Stepwise mutation of a nanobody against a STAS domain-containing protein

The target was a STAS domain-containing protein from Micromonosporaceae, possibly one domain of a longer chain.

Target sequence: MTTATVDVTTSSDGTLVIHPLGRLDAEDTIGLRRTVVRAIRHDRPLRLVLDLTDAVDLDPINLGTLAAACHLGDDHQVAVFLDHRSPALAERLHAAGVPRHRLRHVS

Starting nanobody, numbered sequentially along the chain: QVQLQESGGGLVQAGGSLKLSCTASGLTLSSYGTGWFRQIARKKREFVASINRNGDYTNYLDSVKGRFIISRDDAKNTLYLQMNSLKPEDTAVYYCAAAKSRFVSSNSDYYSYWGQGTQVTVSS

A model of the two together, with the target as the first chain:
């Protein structure tokens, strides 16, 4: 995989899944923030899953966006979860402000 | 002025193949997330396939996976859907779609530009 993307899916139970793949460039980073904000403020699913299992080397700006998503979700009654396979990524997300109960280790 | 134009639909026997084309004007398909949807009668448009702007990430409806192949020719600004091993339940109007975004989605609400549709009918 040489180019990053984001895939947005709504599951049958109404869960919105935002799935970044690969290493996001600066334009992708802007787009991810906009996508997350739209999901929480406008779509307002009961659950939003940020599926990070295919993301490569998320930079601090993206970590900040994901942490802000948790707070924005609380304000809009959207339960935000961040799915990961990397304890190192989970610690970086926690350090960036993501509460531990929002971090889900997936195998 | 953005326009998406589908072609290649028609009547085909079960087990047969069709290749749909969607030519764009007024936007460059390789700058956006693009995909195919289908609609049976008055039902909601069903996601079929998507391809990212670089062409290296694709996603498919489970029931068409392995039978349908989405692709894009950037020189012709044209999106394709190769449909193999067609079944009567694949009968629908097929639409191509482009997002205002470099991202892809299986959610039809994320797409801003739509073609007029092309009918695919699969006889048993």
């Amino acid at each position: 995989m040489t180019t990053a993307t984001v895939d947005v899916t709504t599951s049958s139970d109404g869960t919105l899944v935002i799935h970044p793949l690969g290493r996001l460039d600066a334009e992708d980073t802007i787009g991810l923030r906009r996508t997350v904000v739209r999901a929480i403020r406008h779509d307002r699913p009961l659950r939003l899953v940020l599926d990070l299992t295919d993301a490569v080397d998320l930079d601090p700006i993206n970590l900040g966006t994901l942490a802000a998503a948790c707070h924005l979700g609380d304000d809009h009654q959207v339960a935000v979860f961040l799915d990961h396979r990397s304890p190192a990524l989970a610690e970086r997300l926690h350090a960036a402000g993501v509460p531990r109960h929002r971090l889900r280790h997936v195998s | 002025q953005v326009q998406l134009q589908e072609s290649g639909g028609g009547l085909v026997q079960a087990g047969g193949s069709l290749k749909l084309s969607c030519t764009a004007s007024g936007l460059t398909l390789s700058s956006y997330g693009t995909g195919w949807f289908r609609q049976i009668a008055r039902k909601k448009r069903e996601f079929v396939a998507s391809i990212n702007r670089n062409g290296d990430y694709t996603n498919y409806l489970d029931s068409v996976k392995g039978r349908f192949i989405i692709s894009r020719d950037d020189a012709k600004n044209t999106l394709y859907l190769q449909m193999n091993s067609l079944k009567p339940e694949d009968t629908a109007v097929y639409y191509c779609a482009a997002a205002k975004s470099r991202f892809v989605s299986s959610n039809s609400d994320y797409y801003s530009y739509w073609g007029q549709g092309t009918q695919v009918t699969v006889s048993s």

All structures and binding effects described here were predicted by computation, and none was measured.

In round 1, V104A in CDR3 of the starting nanobody seemed highly unfavorable to predicted binding. V104 had formed backbone hydrogen bonds with target V6 and V8, in the manner of paired strands, and rested against target D7. With alanine, no reliable complex was obtained. Alanine retains the same backbone groups, so side-chain bulk may have helped hold this pairing in place.

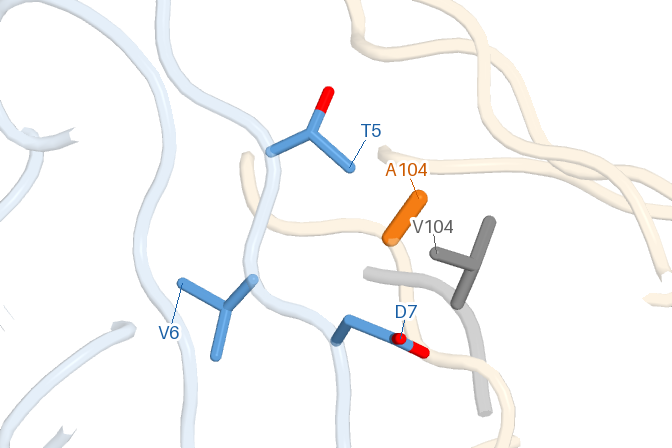
V104A near target T5, V6 and D7, with the old side chain in gray, the new one in orange and target residues in blue. Only one of the repeated predictions is pictured each time, with dashes for its possible hydrogen bonds; a bond that most other predictions lack is treated as absent in the text.

In round 2, the CDR2 variant Y57R was predicted to be a much weaker binder than the starting design. Y57 had lain against target T5, D7 and L21 and hydrogen-bonded to D7. Arginine could in principle pair with that aspartate, but the variant could not be placed with confidence, suggesting that the flat ring mattered more than a complementary charge.

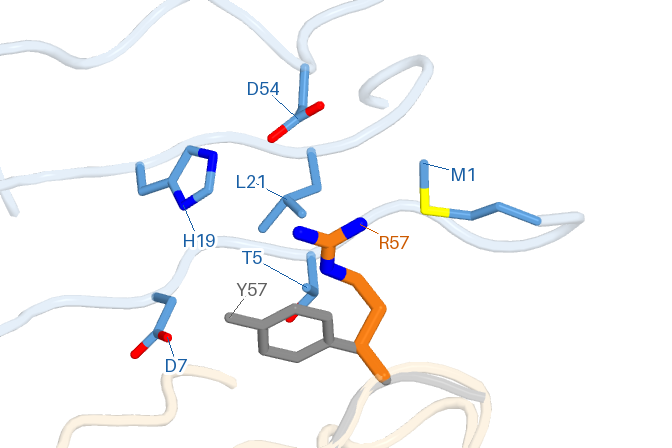
Y57R laid onto the earlier design's pose, with target M1, T5, D7, H19, L21 and D54.

Round 3 tested Y110W in CDR3, and the computed effect was favorable. Tyrosine had packed only against target V8, whereas tryptophan also reached T35 on a target helix, and nanobody F103 gained contact with target T5. The larger ring probably covered the space between strand and helix more fully. This variant became the current lead.

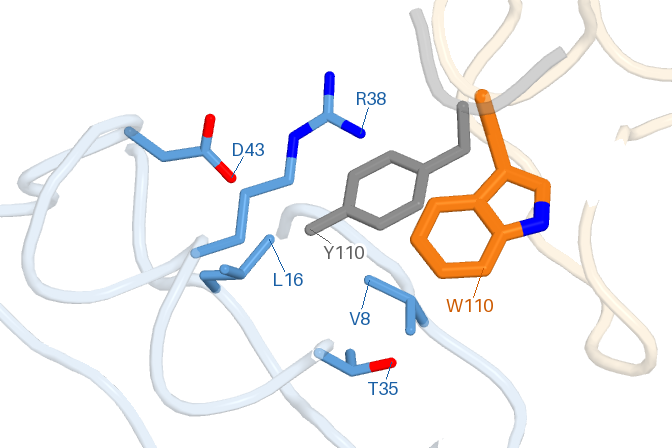
Y110W with target V8, L16, T35, R38 and D43.

In round 4, N107Q in CDR3 appeared to favor predicted binding when placed in the current lead. The hydrogen bond from N107 to target T10 was lost, and glutamine only grazed target V8, T10, L16 and D43. Nanobody S106, however, came to rest against target T9. The glutamine's own contacts did not explain the gain, which may have come from a small loop adjustment. The current lead now carried Y110W+N107Q.

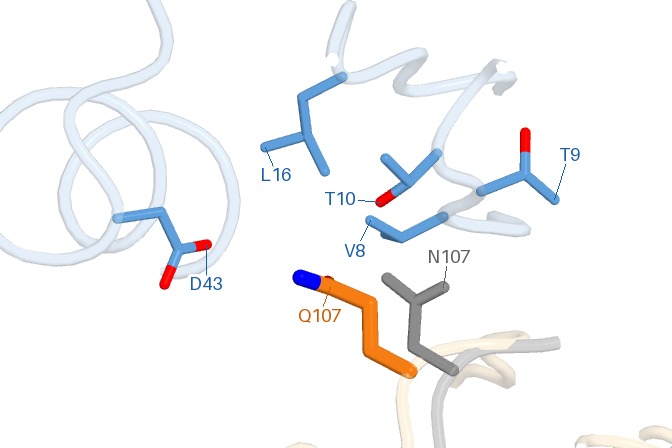
N107Q with target V8, T9, T10, L16 and D43.

In round 5, V104Y was modelled as a far weaker binder than the current lead. No credible pose remained to replace valine's backbone pairing with target V6 and V8 and its contact with D7. Together with the alanine result, this suggested a narrow size range, with a ring too bulky to sit so close to the target strand.

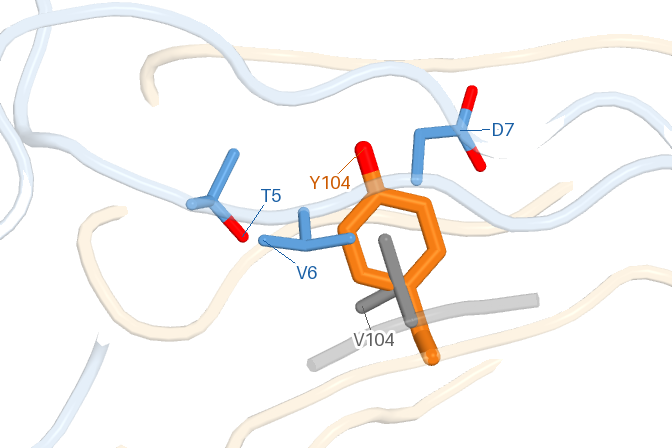
V104Y with target T5, V6 and D7.

Round 6 tested the reversion W110Y, whose predicted effect was strongly unfavorable. In the current lead, W110 packed against target V8, T35 and R38. Tyrosine made only marginal contact with these residues, and nanobody S106 lost its contact with target T9. This supported the inference that the larger ring was needed to span the site, and W110 was kept.

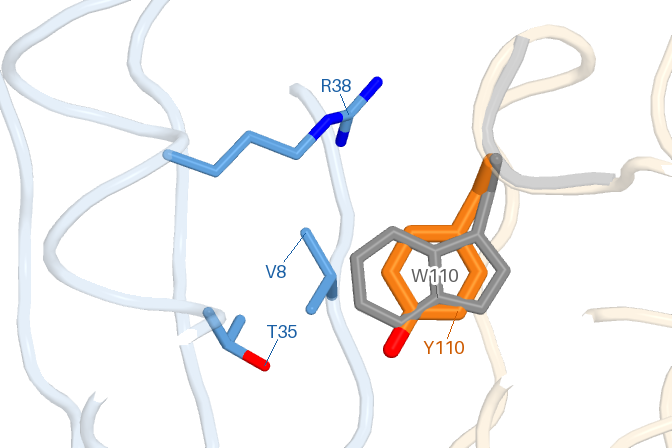
W110Y with target V8, T35 and R38.

In round 7, D56H in CDR2 seemed to impair predicted binding severely. D56 had packed against T3, near the target's N terminus, and the histidine variant had no dependable pose. So modest a contact did not readily account for so large a loss.

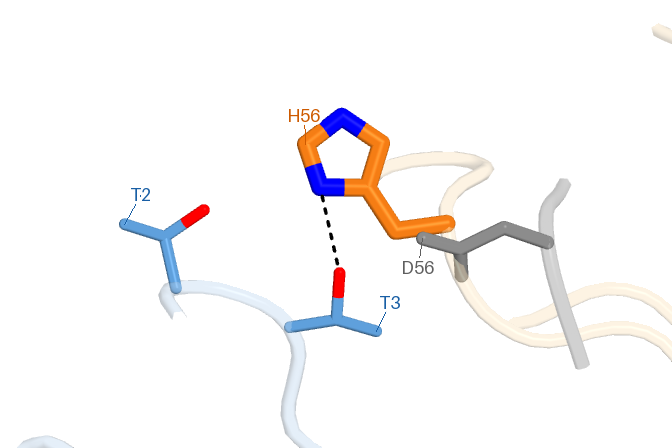
D56H with target T2 and T3.

In round 8, Q107R was predicted to bind about as well as the current lead. Where glutamine had made glancing contacts, arginine hydrogen-bonded to target T10, packed against L16 and formed a salt bridge with D43. Meanwhile, nanobody D109 lost its salt bridge with target R38. The gains and the loss may have cancelled, and Q107 was retained.

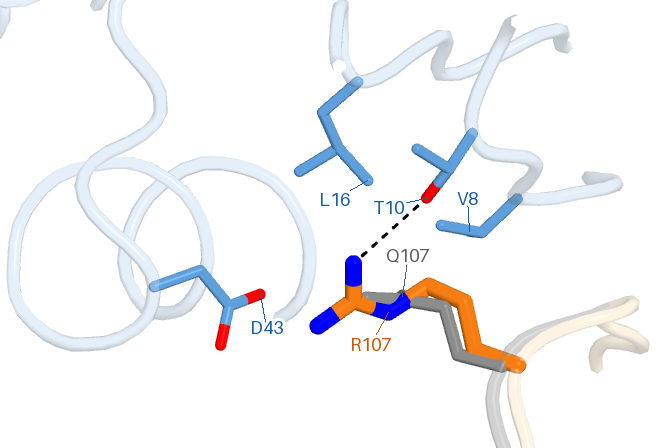
Q107R with target V8, T10, L16 and D43.

Round 9 introduced D56R, with a strongly unfavorable computed effect. Arginine scarcely reached target T3, against which aspartate had packed, and a new salt bridge between nanobody R102 and target E27 did not make up the difference. As with histidine, a larger side chain lacking the negative charge seemed poorly suited to this position.

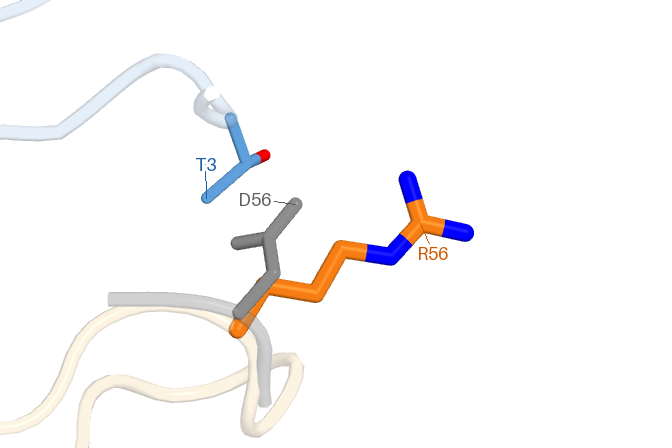
D56R with target T3.

In round 10, F103Y in CDR3 appeared unfavorable to predicted binding. Tyrosine kept phenylalanine's packing against target T5, V6, D28 and G31 and added a hydrogen bond to D28. Nanobody R102 also gained a salt bridge with target E27, and nanobody Q107 packed against target L16, but nanobody V104 lost its backbone bond to target V6. Accommodating the hydroxyl may have shifted the loop at a cost that the new contacts did not repay.

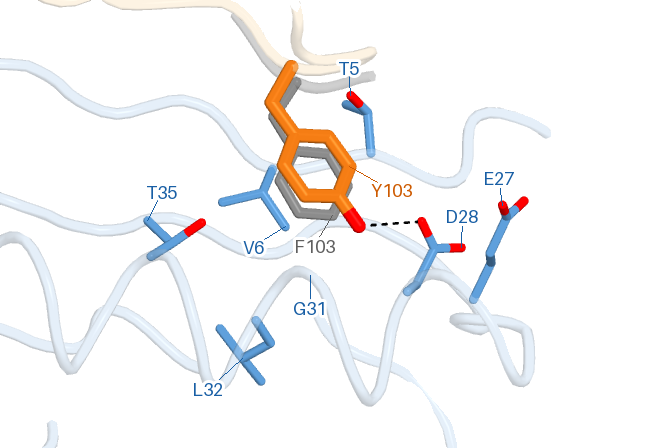
F103Y with target T5, V6, E27, D28, G31, L32 and T35.

In round 11, the D56P variant was expected to bind far more weakly than the current lead. Aspartate's contact with target T3 gave way to an uncertain pose. Proline removes both the charge and the backbone NH and restricts loop geometry. Since histidine and arginine were also poorly tolerated, aspartate may have helped to shape CDR2.

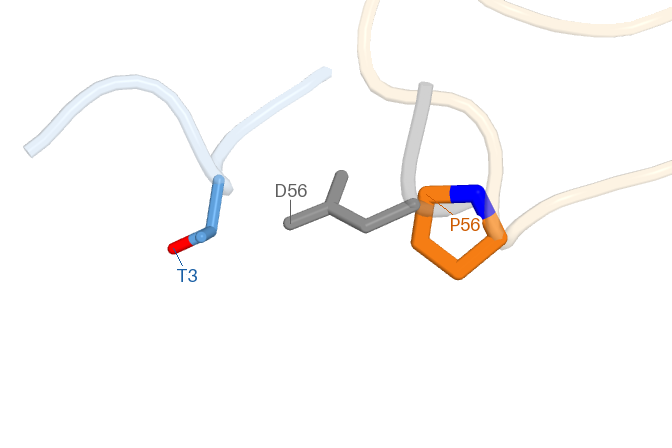
D56P with target T3.

Round 12 tested R102V in CDR3, and the predicted effect was highly unfavorable. R102 had formed salt bridges with target D25 and D28 and lain against E27 and D28. The valine variant yielded no trustworthy complex. A short, nonpolar side chain presumably could neither reach this acidic patch nor offset its charge.

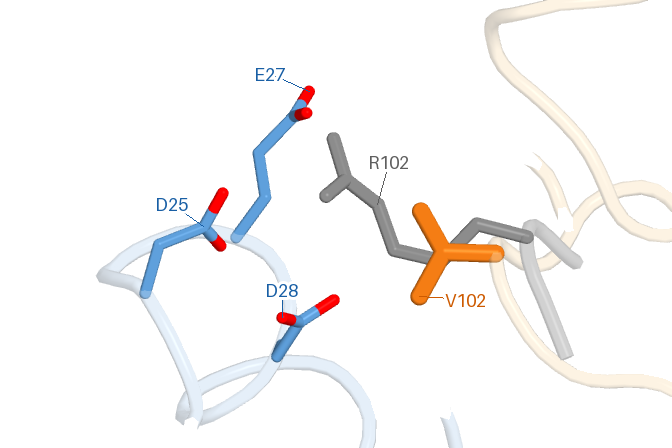
R102V with target D25, E27 and D28.

In round 13, V104N seemed favorable to predicted binding. Asparagine kept the backbone bond to target V8 but gave up valine's bond to V6 and its packing on D7. Nanobody Y57 and S105 also lost their hydrogen bonds to target D7 and the target V8 backbone, respectively. In exchange, nanobody S106 bonded to the backbone of target T10, and nanobody Q107 packed against target L16. Asparagine is close to valine in size and may have let the loop settle toward T10, although the contacts alone did not clearly explain the gain. The current lead became Y110W+N107Q+V104N.

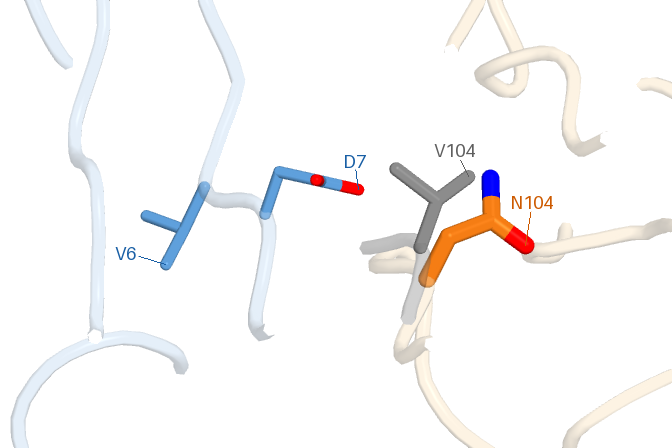
V104N with target V6 and D7.

In round 14, Y57E was computed to be a much weaker binder than the current lead. Y57 had packed across target T3, T5, D7 and L21, and with glutamate no convincing pose was found. The mutation would have brought a negative charge near target D7, but arginine had fared badly too, making loss of the ring the likelier shared cause.

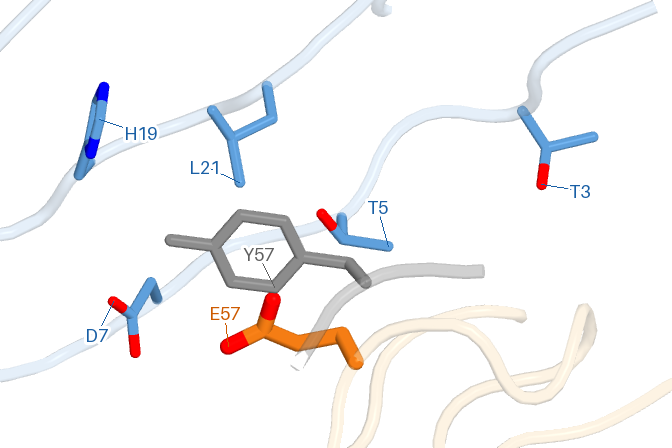
Y57E with target T3, T5, D7, H19 and L21.

Round 15 examined N104H, which had a strongly unfavorable effect on predicted binding. N104 had maintained the backbone bond to target V8, whereas the histidine variant could not be positioned reliably. Polarity alone was apparently insufficient, and histidine, like tyrosine, was probably too bulky.

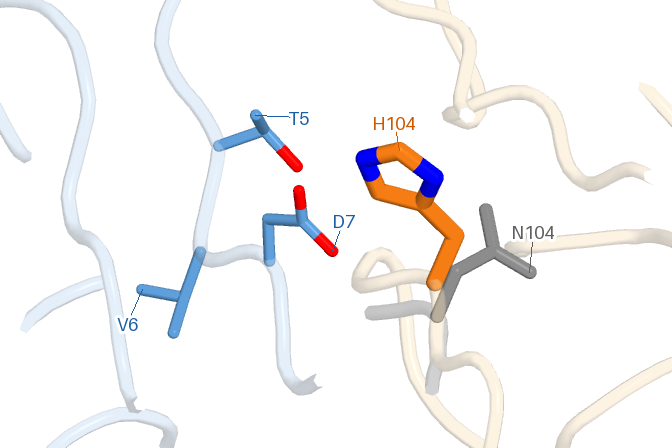
N104H with target T5, V6 and D7.

In round 16, D56R, now placed in the lead containing N104, appeared unfavorable to predicted binding, though less severely than before. Arginine exchanged aspartate's packing on target T3 for a faint contact with T2. Nanobody Y57 lost its packing on target D7, and nanobody Q107 its packing on target L16, suggesting a disturbance that spread across the interface. D56 was retained.

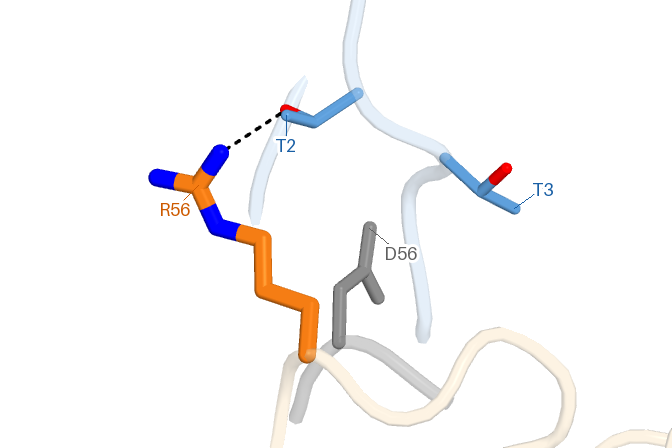
D56R with target T2 and T3.

The best design overall carried V104N+N107Q+Y110W. It had a confidently modelled interface and was predicted to bind far better than the starting nanobody.

Final sequence: QVQLQESGGGLVQAGGSLKLSCTASGLTLSSYGTGWFRQIARKKREFVASINRNGDYTNYLDSVKGRFIISRDDAKNTLYLQMNSLKPEDTAVYYCAAAKSRFNSSQSDWYSYWGQGTQVTVSS

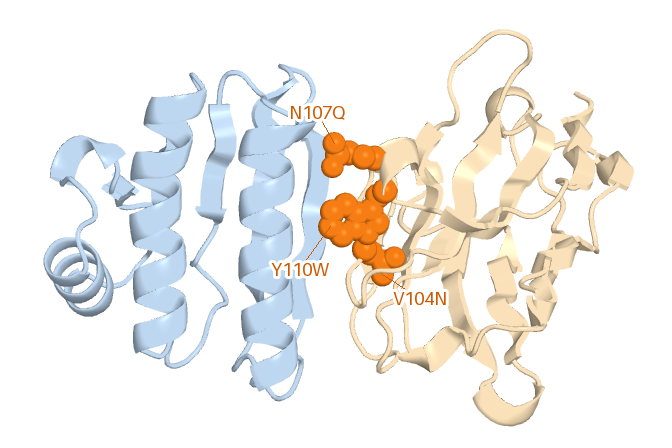
The whole final complex, with the target in pale blue, the nanobody in pale orange and side chains that differ from the start as orange spheres.

Taken together, the predictions favored a binder whose CDR3 paired with the target's N-terminal strand, through backbone bonds from N104 and S106 to target V8. Position 104 called for a compact, medium-sized side chain, with asparagine preferred over valine. Around this pairing, the predictions favored R102 at the acidic patch of target D25, E27 and D28, phenylalanine at 103 against target T5, V6, D28 and G31, and tryptophan at 110 across target V8, T35 and R38. Position 107, near target L16, accepted glutamine and arginine about equally. In CDR2, the aromatic Y57 over target T5, D7 and L21 and D56 beside target T3 were preferred to every replacement tried. Nanobody N59 and D109 contacted target D7 and R38, respectively, but were not varied.

The predictions argued against alanine or a ring at 104, a charged residue in place of Y57, histidine, arginine or proline at 56, loss of the arginine at 102, and tyrosine at 103 or 110. Added hydrogen bonds and salt bridges did not by themselves ensure better predicted binding.